# Mutating a nanobody against a Streptomyces DUF3887 protein

The target is a DUF3887 domain-containing protein from Streptomyces, possibly just one domain of it: MSHNGIARGGKRRLTRAVGTVALAVSALLPAQGSALAASQDDTIALQTLDDIVKGDYTAATAHFDATVRRQLPPDALKKAWRNYEAQFGDYRSHQNPKDVAFGQFTVVSVPLRMAHGPGEFRVSFDRAGAIAGLFFLKPGT

The starting nanobody, numbered sequentially along its chain, is: QVQLQESGGGLVQAGGSLRLSCAVSGITVSTNNMYWYRQAPGKQRELVAIITADGSTGYADSAKGRFTISRDNTKNTVYLQMDNLKPEDTAVYYCNAGRLAQEYWGQGTQVTVSS

All structures and effects here are computed rather than measured, with each effect drawn from a comparison of predicted interfaces.

## Trial 1: S56R

S56R, in CDR2, is predicted to bind far better than the starting nanobody. The serine only grazes the target's Q104, whereas arginine forms salt bridges with the target's D65 and D126 and lies against its Q104 and F105. A long, positive side chain suits this acidic spot, which probably explains much of the gain.

The pose also shifts. The binder gains hydrogen bonds from Y37 to target R122, from the T57 backbone to target Q104, and between the backbones of A101 and target F136. It gives up the Y35 bond to the target's A132 backbone, along with the packing of N32 and Q44 on target Q71 and G140, respectively. S56R becomes the working design.

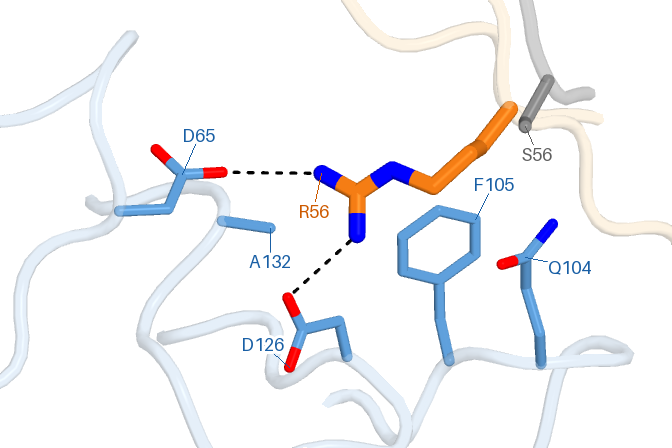
S56R, with the old side chain in gray, the new one in orange, and target residues D65, Q104, F105, D126 and A132 in blue. Here and below, any dashes link polar atoms that lie close in one sampled model; the text counts only contacts that most of the models share.

## Trial 2: T57I

Next door in CDR2, T57I underperforms the working design in silico. Either residue bonds to the target's Q104 through its backbone, which needs no particular side chain. The contacts do not explain the drop, and threonine stays.

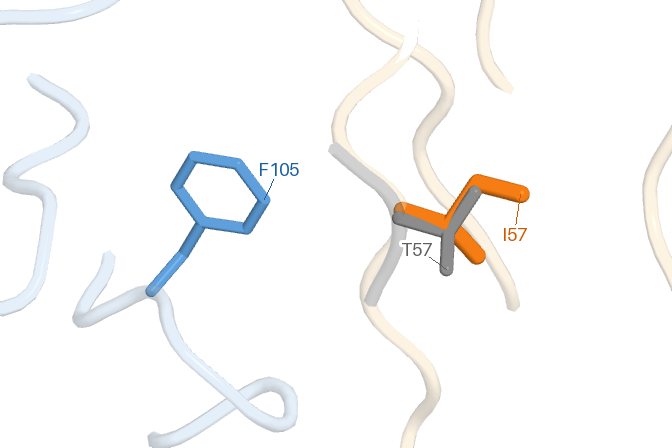
T57I beside the target's F105.

## Trial 3: Y35E

The CDR1 mutation Y35E is expected to reduce affinity sharply. Tyrosine rests against F135 on a target strand, but glutamate hardly reaches it. The pose moves, and the binder's A101 loses its backbone bond to target F136. A carboxylate is probably a poor substitute for a ring against this nonpolar surface, and Y35 is retained.

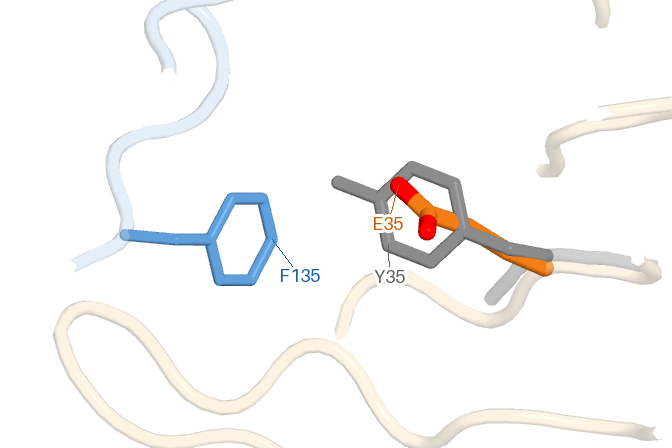
Y35E with the target's F135.

## Trial 4: T31V

T31V, also in CDR1, is predicted to bind worse. Valine has nearly the shape of threonine without the hydroxyl, and it preserves the backbone hydrogen bond to Q71 on a target helix. The binder's A101 even picks up contact with target L72, so the contacts offer no clear cause. The working design is unchanged.

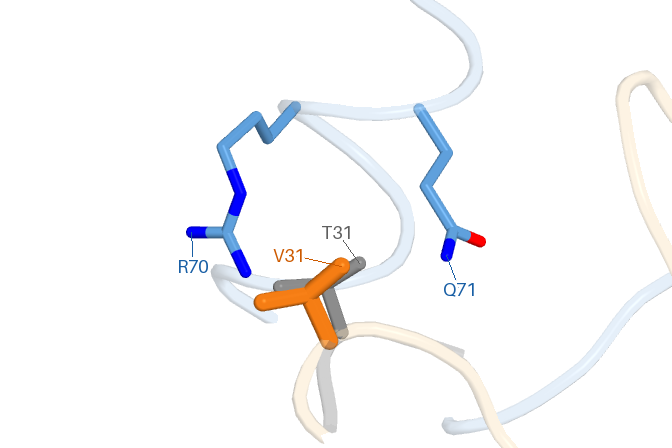
T31V near the target's R70 and Q71.

## Trial 5: T31L/T57S/L100F

With one mutation in each CDR, T31L/T57S/L100F underperforms by a wide margin in silico. The backbone bond from position 31 moves from target Q71 to R70, while S57 keeps its bond to target Q104. In CDR3, the loosely engaged L100 becomes a phenylalanine pressed against the target's L72, L134 and F135.

However, the binder loses the A101 backbone bond to target F136 and the E103 contact with target F135. The ring may displace CDR3 from the strand, though its effect is not isolated. None of these mutations is kept.

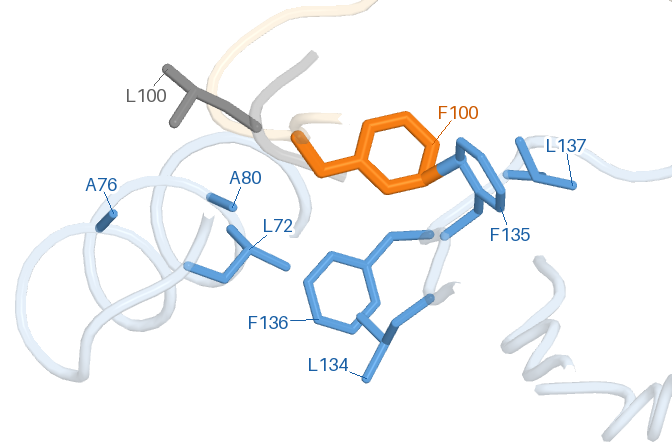
L100F among the target's L72, A76, A80 and L134 to L137.

## Trial 6: L100F/A101L

The CDR3 pair L100F/A101L is predicted to be severely damaging. F100 again settles against the target's L72, L134 and F135. In a shifted pose, L101 meets the target's helical A80, abandoning the packing and backbone bond that alanine has with target F136. Both F100 variants lose that bond, which suggests that extra hydrophobic contact does not make up for leaving the strand. The pair is dropped.

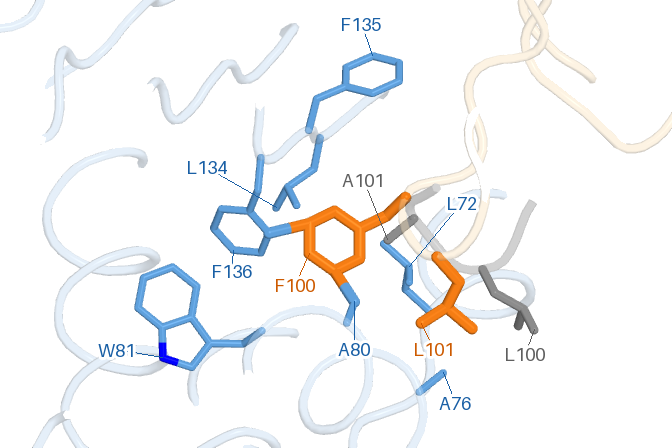
L100F/A101L with the target's L72, A80, W81, L134, F135 and F136, the old binder laid onto the new pose.

## Trial 7: Y59F/G98V

Y59F/G98V is expected to bind much worse. In CDR2, position 59 only skims the target's F102 and G103, with or without its hydroxyl. In CDR3, valine packs against target F135, which glycine barely reaches, but the binder's E103 loses its own contact with that ring. The binder's T31 gains a backbone bond to target R70. A branched side chain may crowd CDR3, although Y59F could share the blame. Neither is carried forward.

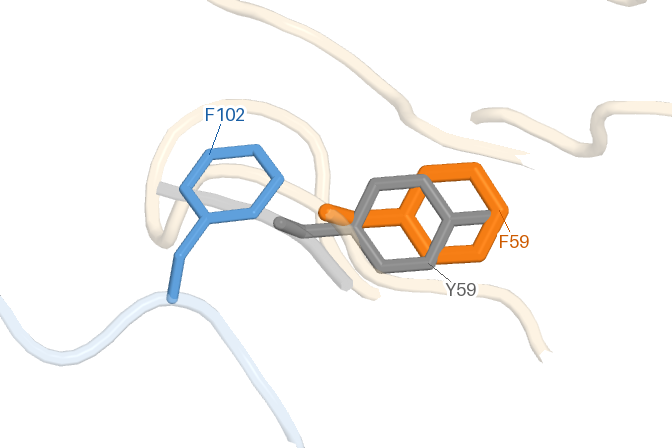
Y59F next to the target's F102.

## Trial 8: G98A/E103S

G98A/E103S, both in CDR3, outperforms the working design in silico. Alanine reaches the target's F135 with just a methyl group. Serine keeps the contact that glutamate has with that ring, but lets go of target L137 and T141. The binder's L100 now rests on the target's helical A76 and K79.

Small side chains may let the loop seat better, and removing a charge beside nonpolar residues may help, but the contributions cannot be separated. The working design is now S56R/G98A/E103S.

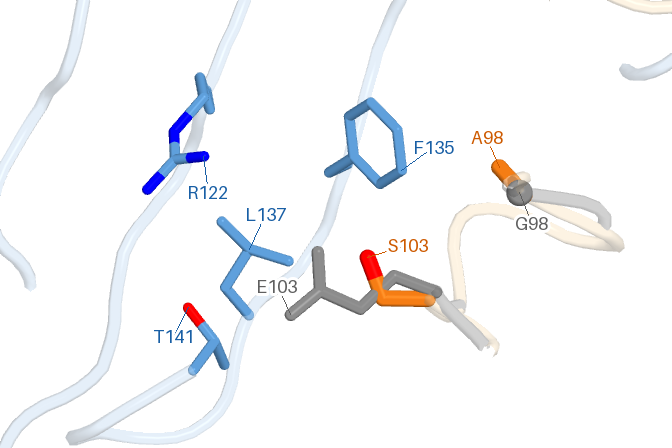
G98A/E103S with the target's R122, F135, L137 and T141.

## Trial 9: Y35L/A97T/A101R

Y35L/A97T/A101R is predicted to be highly damaging. No reliable pose emerges, so only the old contacts can guide us. The binder's Y35 and A101 both lie on target F135, A101 also holds target F136, and A97 in CDR3 sits at the fringe. Removing a ring and introducing a bulky charge at this aromatic patch could each be costly. The variant is set aside.

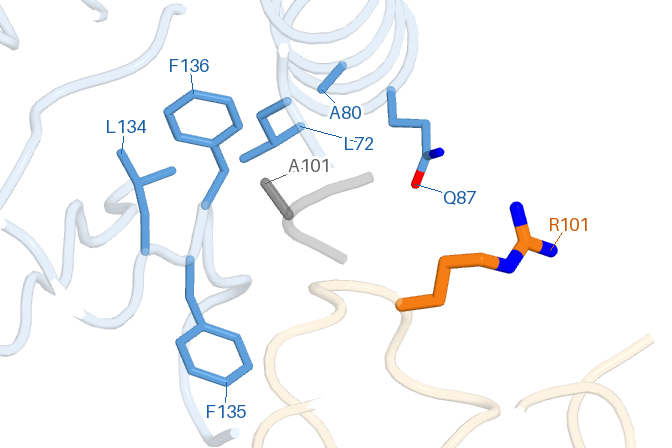
A101R laid onto the earlier design's pose, with the target's L72, A80, Q87, L134, F135 and F136.

## Trial 10: I50R/N96Y/S103T

A large loss of affinity is expected for I50R/N96Y/S103T. This complex too cannot be modelled with confidence. In the working design, I50 in CDR2 lies against target F102, while in CDR3 S103 contacts target F135 and N96 only brushes it. Arginine in place of a nonpolar contact is a plausible culprit, as is the bulk added to CDR3. The working design stands.

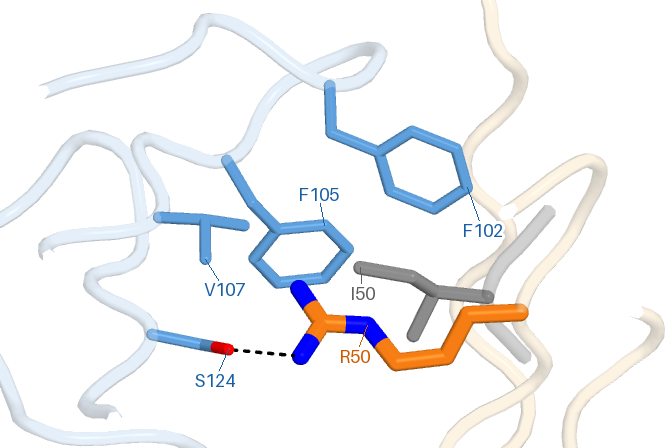
I50R with the target's F102, F105, V107 and S124.

## Trial 11: N32D/Y35H/A97R

In silico, N32D/Y35H/A97R underperforms badly. In CDR1, D32 preserves the hydrogen bond to target Q71 and H35 still meets target F135, but R97 in CDR3 finds no stable partner. The pose shifts, taking the binder's L100 off target A76 and K79, and its A101 off target F135 and onto Y84. Disturbed CDR3 packing may account for the loss, whichever mutation causes it. All three are discarded.

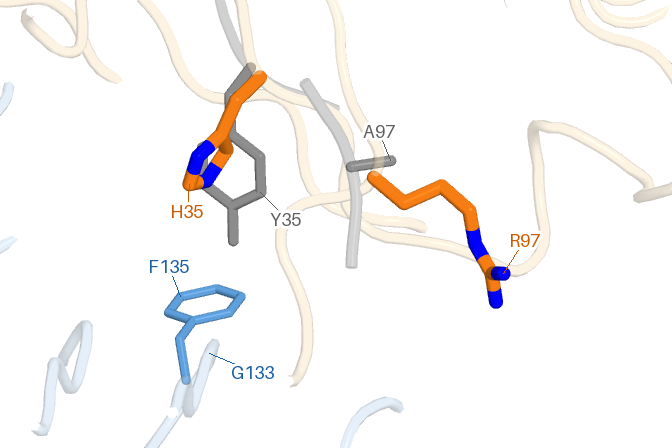
Y35H and A97R beside the target's G133 and F135.

## Trial 12: A98L/R99Y/S103E

A98L/R99Y/S103E, all in CDR3, is predicted to bind far worse. L98 still touches target F135, position 99 has no lasting contact as either residue, and the restored glutamate only skirts the target strand. The framework's Y37 and Q44 gain contact with target T141 and G140, respectively. Once more, the binder's L100 leaves target A76 and K79, while A101 trades target F135 for A80.

As with valine, this hints that position 98 has little room, though neither larger residue is tested alone. The variant is not kept.

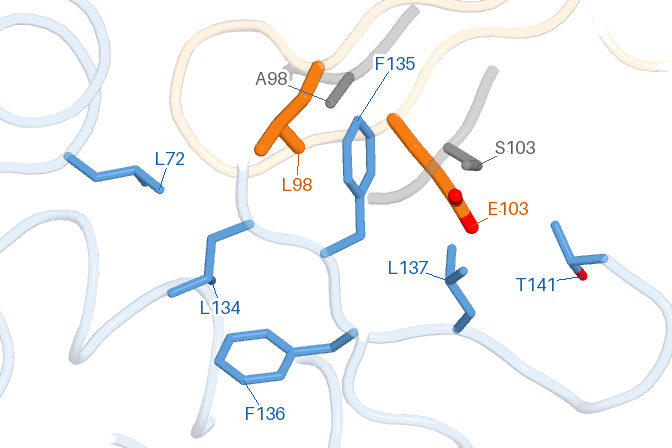
A98L and S103E with the target's L72, L134 to L137 and T141.

## Trial 13: T57I

On the current working design, T57I is predicted to be tolerated, with essentially no change. The backbone bond to target Q104 persists. The penalty seen in trial 2 may depend on the rest of the binder, but the contacts do not show how. With nothing gained, T57 remains.

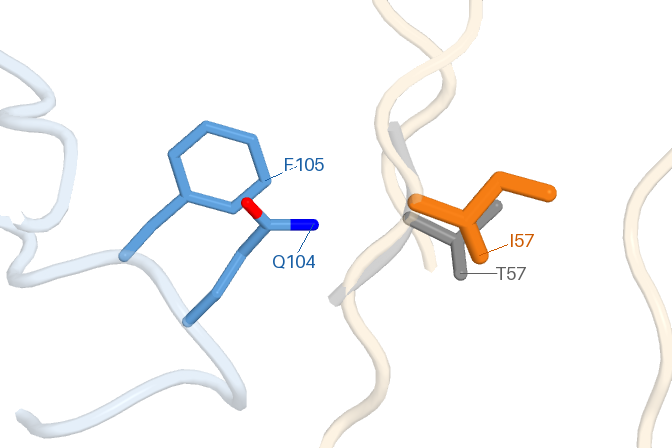
T57I with the target's Q104 and F105.

## Trial 14: R56L/L100T

R56L/L100T is expected to reduce affinity greatly. L56 still lies against the target's Q104 and F105, but cannot form salt bridges with its D65 and D126. The shorter T100 loses hold of target A76 and K79. The binder's A53 also leaves target T67, and its A101 and S103 leave target F135. Together with trial 1, this suggests that charge matters at position 56, although L100T may contribute. R56 and L100 stay.

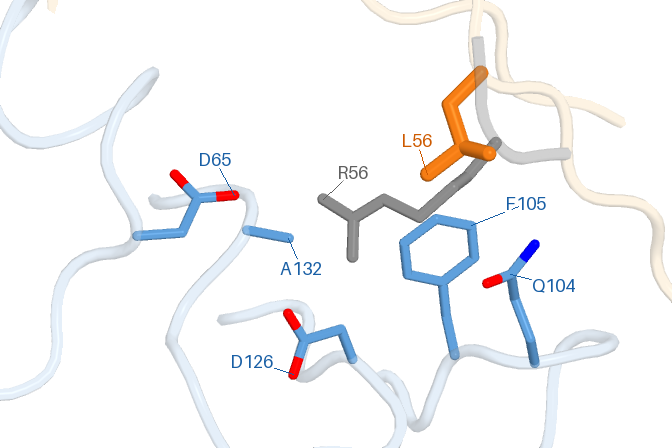
R56L with the target's D65, Q104, F105, D126 and A132.

## Trial 15: G58L/L100E

G58L/L100E is predicted to be very damaging. There is no trustworthy pose to inspect. In the working design, G58 in CDR2 just brushes the target's F102 and F105, and L100 leans on its A76 and K79. Leucine may be too large at 58, or glutamate a poor replacement for nonpolar packing at 100, despite the nearby lysine. Both mutations are left behind.

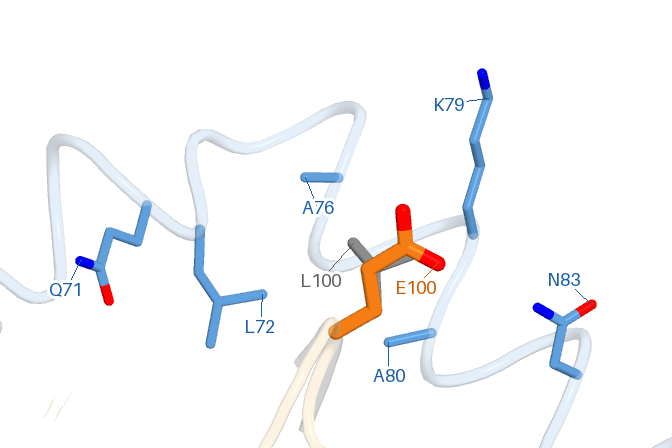
L100E with the target's Q71, L72, A76, K79, A80 and N83.

## Trial 16: A53G/T57I/G58A

The CDR2 combination A53G/T57I/G58A is expected to enhance affinity. A58 packs against the target's F102 and F105, I57 maintains the backbone bond to target Q104, and G53 largely releases target T67. There are apparent costs: the binder's D54 approaches the like-charged target D65, Y37 loses its bond to target R122, and R56 comes off target Q104.

Since T57I alone is neutral in this background, the new methyl against the aromatic rings is an appealing explanation, but G58A is not isolated. All three mutations join the working design.

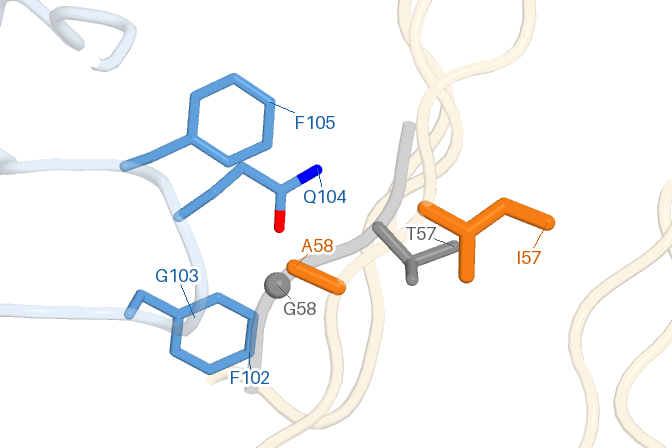
T57I and G58A against the target's F102, G103, Q104 and F105.

## The resulting design

The best design is A53G/S56R/T57I/G58A/G98A/E103S. It has a confidently modelled interface and is predicted to bind far better than the starting nanobody.

Its sequence is: QVQLQESGGGLVQAGGSLRLSCAVSGITVSTNNMYWYRQAPGKQRELVAIITGDGRIAYADSAKGRFTISRDNTKNTVYLQMDNLKPEDTAVYYCNAARLAQSYWGQGTQVTVSS

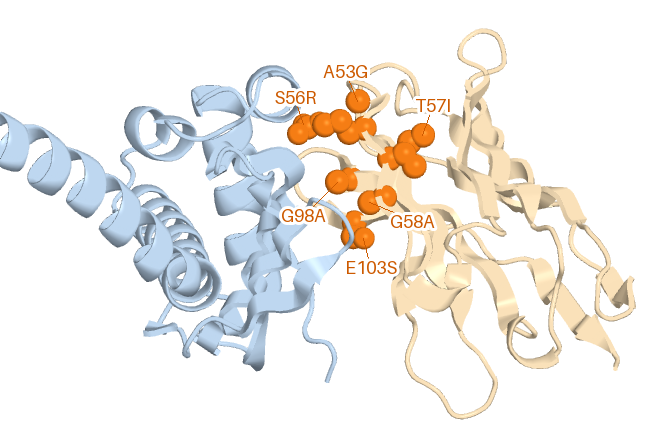
The whole final complex, with the target in pale blue, the binder in pale orange, and side chains that differ from the start as orange spheres.

## What this target wants from a binder

The predictions most clearly favor a long, positive side chain at binder position 56, where arginine reaches the target's D65 and D126. Beside this acidic spot, the target's F102 and F105 take compact, mostly nonpolar partners: the binder's L47, I50, T52, A58 and A60.

At the target's F135, the predictions favor tyrosine at binder position 35, with small residues at 98, 101 and 103. Leucine at 100 lies against the target's helical A76, K79 and A80. Hydrogen bonds involving the backbone complete the interface, linking binder A101 to target F136, T31 to Q71, I57 to Q104, and N33 to A132.

The predictions argue against glutamate at binder position 35. Less certainly, because these mutations come in combinations, they also disfavor losing the charge at 56, adding charge at 50, 100 or 101, and putting bulkier residues at 58, 97, 98, 100 or 101. Small additions beside the target's aromatic rings appear in improved designs, while larger ones often coincide with CDR3 losing its hold on the target's F135 and F136.